Engineer: The target is a polyketide cyclase from an unclassified Microbacterium.

Target sequence: MSACTRHCRGERAYTRPMRNDYRFVSLWRVLASRGAVWEALERSLVPGPLTWWPFVSVVQAPDRPRPGAHVALDVRSVFRYRLGIDLTIVEVEAPRRLVAESTGDLVGRGSLDVTEDGPGSALTWTWEVETHRPWMRITGPLLRPVFVLAHTLVMRRGERGFRDTVR

Starting minibinder: DPARRRLIRAFRRFLRKAARFIERLEDSEDEAEVDRAERAAVRGMLAHLEEMRRNGILTGEQVGLLALPASFHN

Computed backbone of the complex, before any changes:
């Protein structure tokens, strides 16, 4: 789908193609109020493995989420590889929105929006990131669908676990 | 190499189908069905990766970085 990625803008630099960009949107639906959802997420921000999300561990967390605060996560995919994610919170509007910038193995921006969904809530996770792991850059086009599938599986397990936590 | 290209296309097709199937189970109330589908997707992916390793498309190191931990679905 990238018709002219290397030279489309007339900039004089010729560089290797951008092949490690990922955009993910995931939707969780839970039977809990936005306030309850937000409180459960805040309680999860303590160092150690998340009890409801077996692929995710918190390496570092702030006392409370606020602009400028740092969160460090370690995500073990459904496959063997691991990703270290360092986040700087840039926007918090409790109980409905959080935006963070990512550095480290994944560079980019992520957001969480929590909206009313009938008697419960919908959580929309959006990630637009690129990977800086060398082996992922070399094999990116071949293995891109693997990473998409891994993301899907990780997020489905997160939704199931989170639903149980907020029940 | 036509054989190499066929293996890569088959792998990509498998992963697209697996992802779509898992997405269609999003509303499933049958947890066992969802679990079986997820395990099948992982097993199929690993089988394709090993075939690509055997045919020189991926190295053993590359496959090893992707191999599923034994306790994924306990």
């Amino acid at each position: 789908m990238s018709a002219c990625t290397r030279h489309c803008r007339g900039e004089r630099a010729y560089t290797r193609p951008m092949r490690n960009d990922y955009r993910f949107v995931s939707l969780w639906r839970v039977l809990a109020s936005r306030g309850a959802v937000w409180e459960a997420l805040e309680r999860s921000l303590v160092p150690g493995p998340l009890t409801w999300w077996p692929f995710v561990s918190v390496v570092q967390a702030p006392d409370r989420p606020r602009p400028g605060a740092h969160v460090a996560l370690d995500v073990r995919s459904v496959f063997r590889y691991r990703l270290g994610i360092d986040l700087t919170i840039v926007e918090v509007e409790a109980p409905r929105r959080l935006v963070a910038e990512s550095t480290g193995d994944l560079v980019g921006r992520g957001s969480l929006d929590v909206t009313e969904d009938g008697p419960g809530s919908a959580l929309t996770w959006t990630w637009e990131v690129e990977t800086h792991r060398p082996w992922m850059r070399i094999t990116g086009p071949l293995l891109r669908p693997v990473f998409v599938l891994a993301h899907t599986l990780v997020m489905r397990r997160g939704e199931r676990g989170f639903r149980d936590t907020v029940r | 190499d036509p054989a190499r290209r066929r293996l890569i296309r088959a792998f990509r097709r498998f992963l697209r189908k697996a992802a779509r199937f898992i997405e269609r189970l999003e509303d499933s109330e049958d947890e066992a069905e969802v679990d079986r589908a997820e395990r099948a997707a992982v097993r199929g992916m690993l089988a394709h990766l090993e075939e690509m390793r055997r045919n020189g498309i991926l190295t053993g190191e590359q496959v090893g970085l992707l191999a599923l931990p034994a306790s994924f679905h306990n």

Analyst: Every structure and outcome here is a computed prediction, untested by experiment.

Engineer: So if I introduce E38R and H73Y into the binder, does predicted binding go down?

Analyst: No, it is predicted to hold steady. In helix 2, E38 forms salt bridges with target R156 and R160. Arginine keeps the packing against target L153 but puts positive charge beside those arginines. In the end loop, H73 only grazes target R157, whereas tyrosine rests against it and hydrogen-bonds to the target's L153 backbone. The pose shifts, and binder E26 pairs with target R156. These gains may offset the repulsion. The starting design remains the current lead.

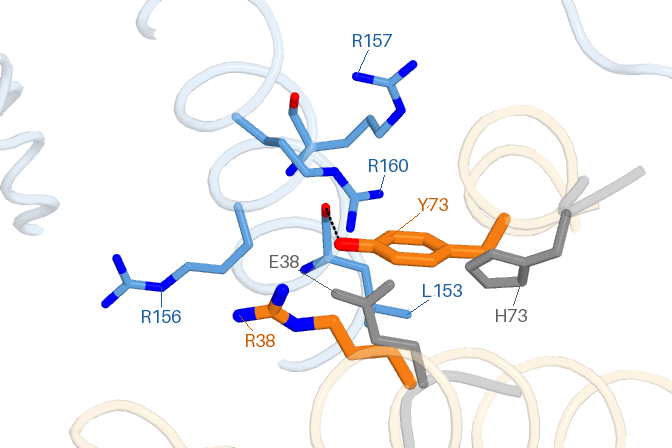
E38R and H73Y, with old side chains in gray, new ones in orange, and target L153, R156, R157 and R160 in blue. In every panel, a dashed line is a polar contact in that particular model; only those that persist from model to model count as bonds in the text.

Engineer: Does F11Y with E38Q sacrifice binding strength?

Analyst: Yes, predicted strength falls, so neither is kept. F11 in helix 1 lies against target V146, and tyrosine adds a polar hydroxyl to that ring. Glutamine removes the charge behind E38's salt bridges. Either could hurt, but this variant's placement is too uncertain to read new contacts from.

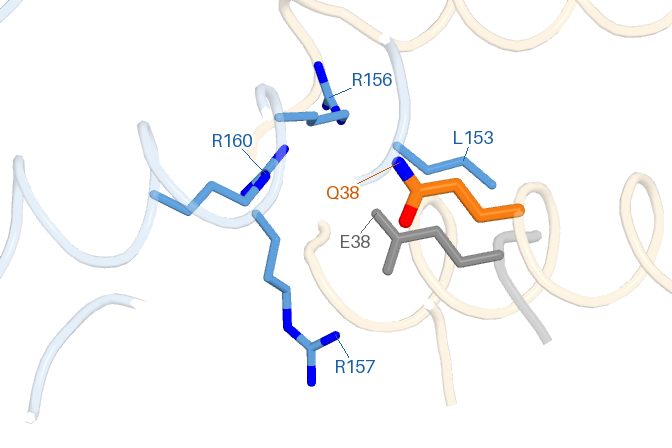
E38Q with target L153, R156, R157 and R160.

Engineer: Is the E26M variant going to bind the target worse?

Analyst: No, about equally in the prediction. Binder loop residue E26 only brushes target R156, while methionine packs against it. In the shifted pose, binder E31 pairs with target R156 and binder V42 meets target F79, but binder E38 loses its bridge to target R160. The trade looks even, and the current lead stays.

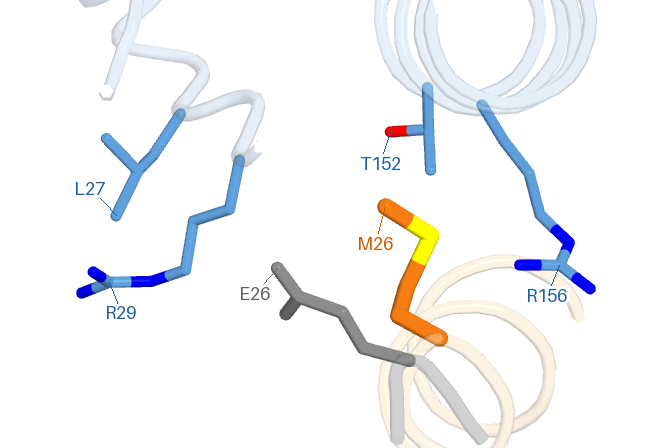
E26M with target L27, R29, T152 and R156.

Engineer: Compared with the current lead, does I22V with V34Y improve binding?

Analyst: No, predicted binding is on a par. Shortening I22 in helix 1 moves its contact from target R156 to L153. In helix 2, tyrosine leans on target R156, which V34 hardly reaches. As the pose moves, binder E26 gains a backbone hydrogen bond with that arginine, while binder E38 loses its bridges to target R156 and R160. Neither mutation goes forward.

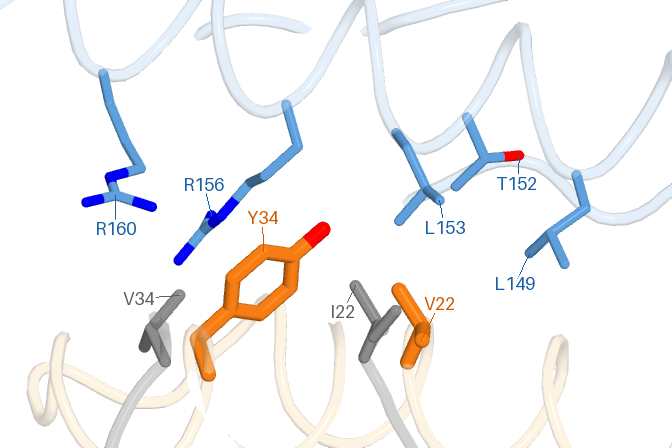
I22V and V34Y with target L149, T152, L153, R156 and R160.

Engineer: Should E38H be considered a gain-of-binding variant?

Analyst: No, its computed effect is neutral, and it is set aside. Histidine gives up the salt bridges to target R156 and R160 but packs against target L153 and R156. Elsewhere, binder R12 meets target L142, and binder E26 hydrogen-bonds to the backbone of target R9. This suggests that other contacts can stand in for E38's charge in the starting design.

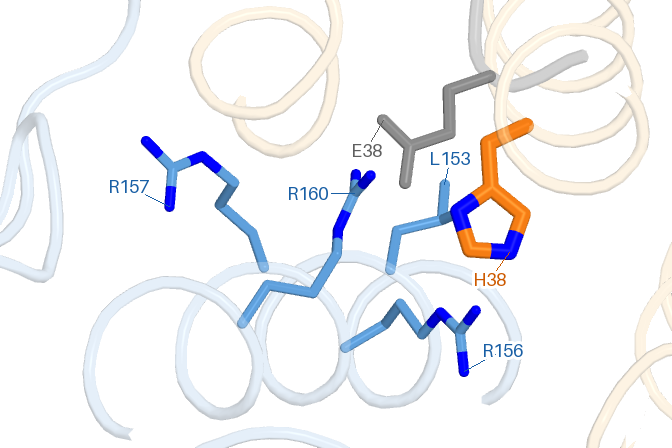
E38H with target L153, R156, R157 and R160.

Engineer: Does the binder bind the target better with R12K and L68P?

Analyst: Yes, it is predicted to bind better, and this becomes the current lead. In helix 1, lysine skims target P141, L142 and P145 much as arginine does. Loop residue L68 has no lasting contact, while proline lightly touches target V78, F79 and R80. The pose shifts: binder V42 meets target F79, binder Q62 meets target T139, and the backbones of binder L65 and target R80 hydrogen-bond, though binder E38 loses its bridge to target R160. Proline may help by stiffening the loop, but neither mutation is tested alone.

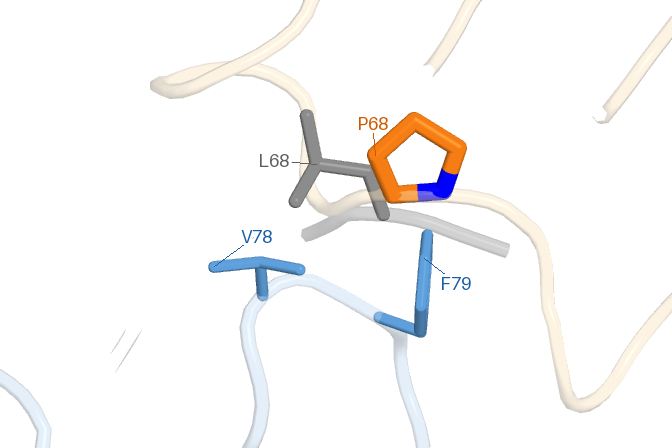
L68P with target V78 and F79.

Engineer: If I now introduce A3E and L15A, does binding go down?

Analyst: No, predicted binding goes up sharply, and both join the current lead. Both sit in helix 1, where position 3 makes no stable target contact before or after. L15 rests on target P145 and V146, and alanine keeps only P145. Binder F11, I22 and V42 gain packing on target P145, R156 and V78, respectively. Binder F11 and L66 lose target L143, and binder L65 loses its backbone hydrogen bond. A smaller side chain may let the helix settle better, although A3E's share is unknown.

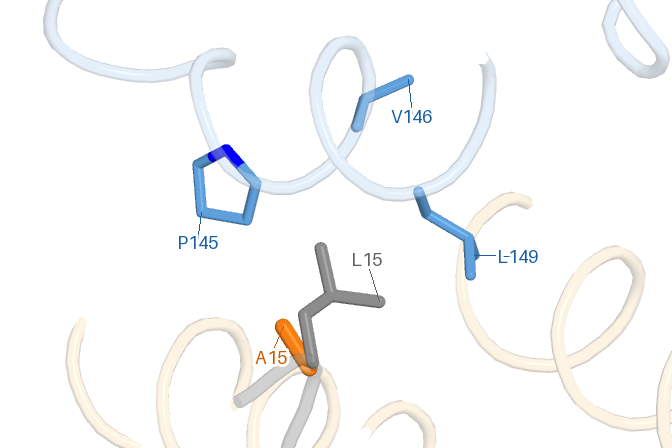
L15A with target P145, V146 and L149.

Engineer: Does I22V with P69A sacrifice binding strength?

Analyst: Yes, modelled strength is lower, so both are dropped. Valine still contacts target R156, as isoleucine does. Loop residue P69 just grazes target R80, while alanine, which has the backbone NH that proline lacks, makes a backbone hydrogen bond with target V78. Binder L66 also regains target L143. These contacts do not explain the decline.

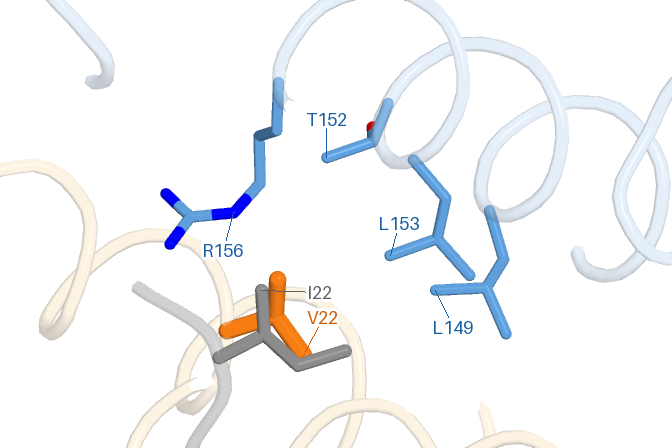
I22V with target L149, T152, L153 and R156.

Engineer: Is the E23D variant going to bind worse?

Analyst: No, it is expected to bind about equally. This helix 1 position has no persistent target contact with either side chain, so shortening it while keeping the charge plausibly changes little. The current lead keeps E23.

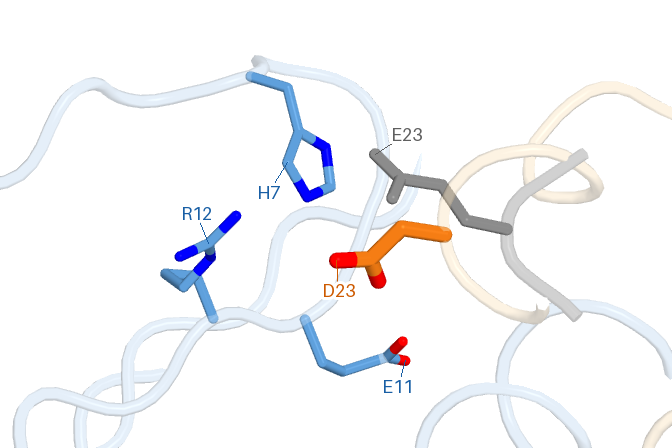
E23D with target H7, E11 and R12.

Engineer: Against the current lead, does the Q62R version have improved binding?

Analyst: No, predicted binding declines. Q62 in helix 3 sits against target T139, whereas arginine only brushes target W135 and I138. Binder L58 gains target L143, but binder I22 loses target R156. A long, charged side chain may suit this largely nonpolar patch poorly, and glutamine stays.

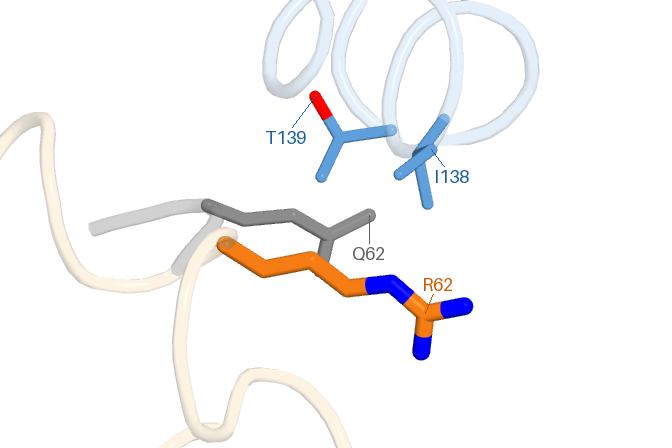
Q62R with target I138 and T139.

Engineer: Should E38Y with L66Y count as a gain-of-binding variant?

Analyst: No, it loses binding in the prediction and is discarded. Binder E38 here bridges to target R156 and R157, while tyrosine offers only packing on target L149 and L153. L66 in helix 3 nestles against target F79, Y81 and W135, but tyrosine keeps just a faint contact with F79. Binder D35 also loses its bridge to target R160. Tyrosine may be too bulky or polar for the aromatic patch, though either mutation could be responsible.

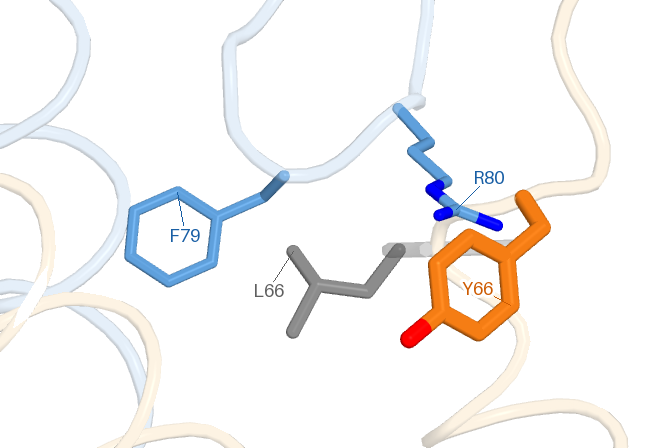
L66Y with target F79 and R80, the old binder laid onto the new pose.

Engineer: Does the binder bind better with P69E?

Analyst: No, predicted binding is about the same. Like proline, glutamate at this loop position scarcely reaches target R80, and no salt bridge forms despite the opposite charges. Binder E31 loses its packing on target R160, at no apparent cost. The current lead is unchanged.

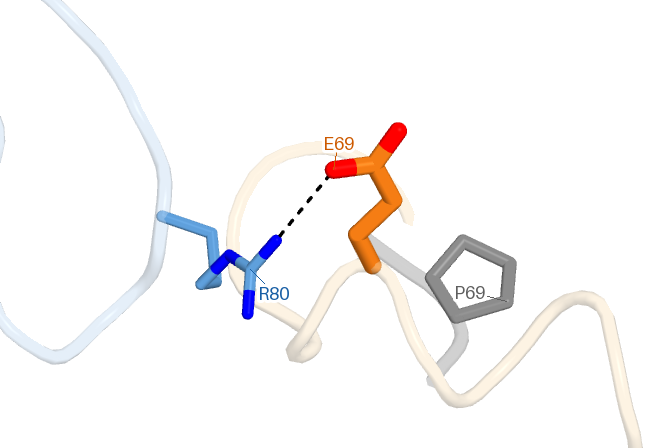
P69E with target R80, the old binder laid onto the new pose.

Engineer: So if I introduce L66A, does binding go down?

Analyst: Yes, predicted binding drops. Alanine loses leucine's hold on target F79, Y81 and W135. The pose shifts, and binder I8, F11 and I22 lose their packing on target L142, P145 and R156, respectively. Since this mutation comes alone, it suggests that L66 is a hydrophobic anchor that also helps position helix 1. Leucine is retained.

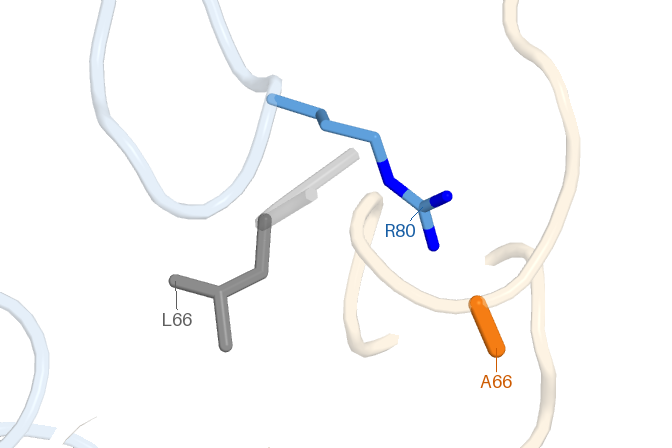
L66A with target R80, the old binder laid onto the new pose.

Engineer: Does L58F sacrifice binding strength?

Analyst: Yes, computed strength falls, so L58 stays. This binder loop leucine fits against target L142, which phenylalanine hardly touches. Binder M52 also loses target L142, and binder I22 loses target R156. Both side chains are hydrophobic, so the likely problem is the size and shape of the rigid ring.

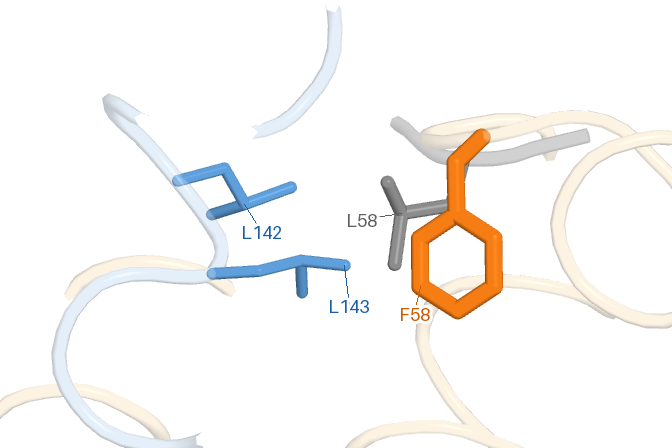
L58F with target L142 and L143.

Engineer: Is the E26A variant going to bind the target worse?

Analyst: No, it is predicted to bind better and becomes the current lead. Where glutamate only skims target R156, alanine packs against it and makes a backbone hydrogen bond to target R163. Binder E23 now meets target T152 and bridges to target R156, while binder D27 bridges to target R163. Binder E31 and D35 lose contacts with target R160, and binder F11 loses target L142. Methionine also packs here in an earlier background without a predicted gain, so small size may be what lets the loop approach.

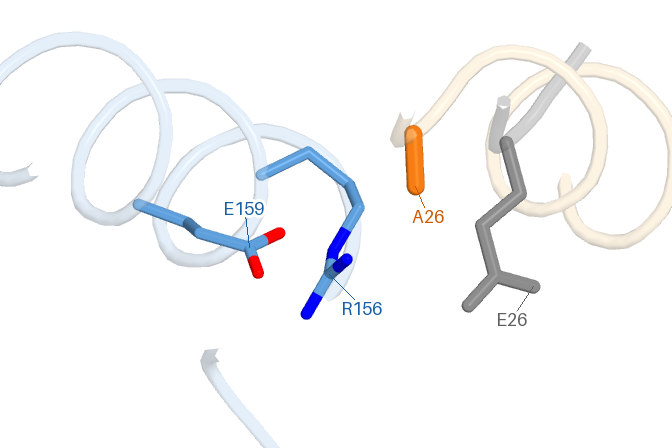
E26A with target R156 and E159.

Engineer: Compared with that lead, does A19V improve binding?

Analyst: Yes, predicted binding improves, and the mutation is carried forward. A19 in helix 1 barely reaches target L149 and T152. Valine packs against target L149, and binder A41 now does too. The added methyl groups probably fill a small hydrophobic gap.

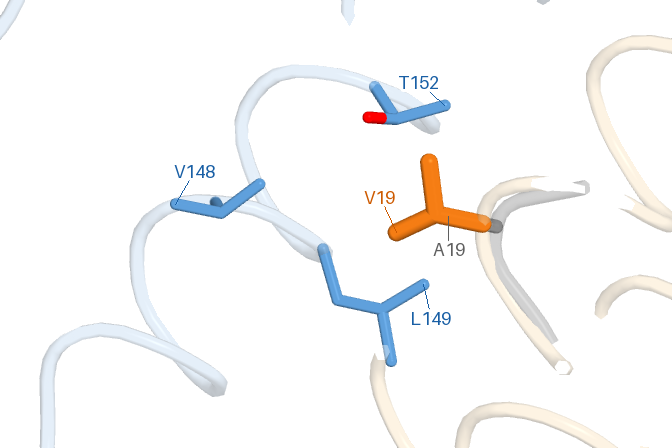
A19V with target V148, L149 and T152.

Engineer: Should E38D with L66I be considered a gain-of-binding variant?

Analyst: No, it shows a large predicted loss and takes a different pose. Binder E38 lies on target L153 and bridges to target R157, while the shorter aspartate ends up against target R80. Binder L66 contacts target Y81, W135, L143 and V146, whereas isoleucine meets target I138 and T139 and makes a backbone hydrogen bond to target Y81. Reach or branching may matter even in such conservative swaps, but their effects cannot be separated. Neither is kept.

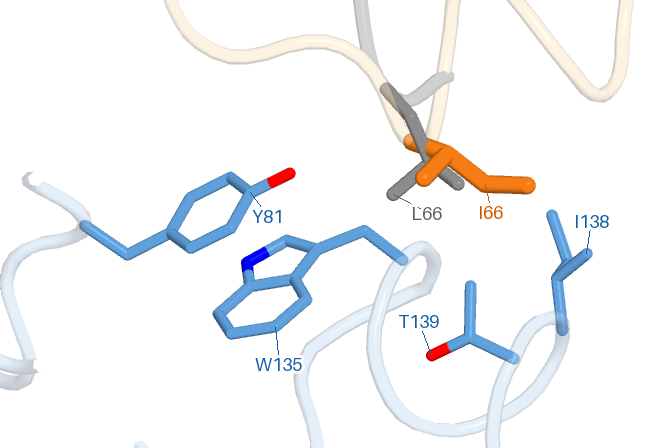
L66I with target Y81, W135, I138 and T139, the old binder laid onto the new pose.

Engineer: Which design is best overall?

Analyst: The one carrying A3E, R12K, L15A, A19V, E26A and L68P. It is predicted to bind far better than the start, with a confidently modelled interface.

Final sequence: DPERRRLIRAFKRFARKAVRFIERLADSEDEAEVDRAERAAVRGMLAHLEEMRRNGILTGEQVGLLAPPASFHN

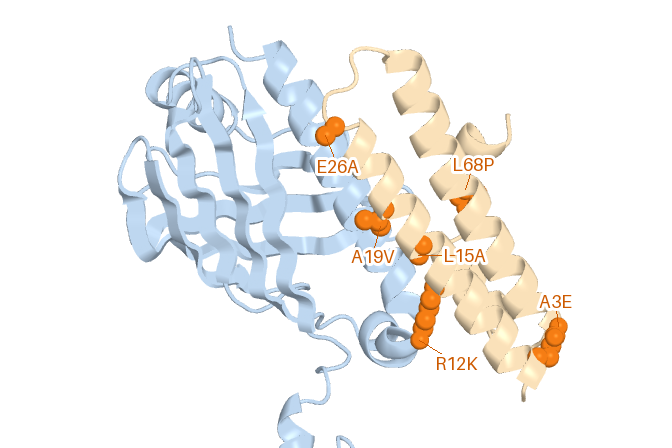
The final complex, with the target in pale blue, the binder in pale orange and side chains that differ from the start as orange spheres.

Engineer: What does this target want from a binder?

Analyst: The predictions favor closely fitted nonpolar side chains along target L142, P145, V146 and L149, supplied by binder I8, F11, A15, V19, A41, M45, L49 and L58. Valine is preferred to alanine at binder position 19, and leucine to phenylalanine at 58. A small residue at 15 looks useful, though it arrives together with A3E.

Around the target's V78 to Y81 loop and W135, they favor hydrophobic packing from binder V42, L46, L65 and especially L66, with binder Q62 against target T139. Proline at binder position 68 may support this arrangement.

At the target's arginine-rich stretch, they favor packing from binder I22 and V34, a small residue at 26, and backbone hydrogen bonds from that loop. Binder E23, D27 and E38 pair with target R156, R163 and R157, respectively, although E38 is replaceable in the starting design.

The predictions argue against L66A, L58F and Q62R individually, and against the pairs F11Y with E38Q, I22V with P69A, E38Y with L66Y, and above all E38D with L66I. Matching charge or hydrophobicity seems not to be enough unless the side chain also fits.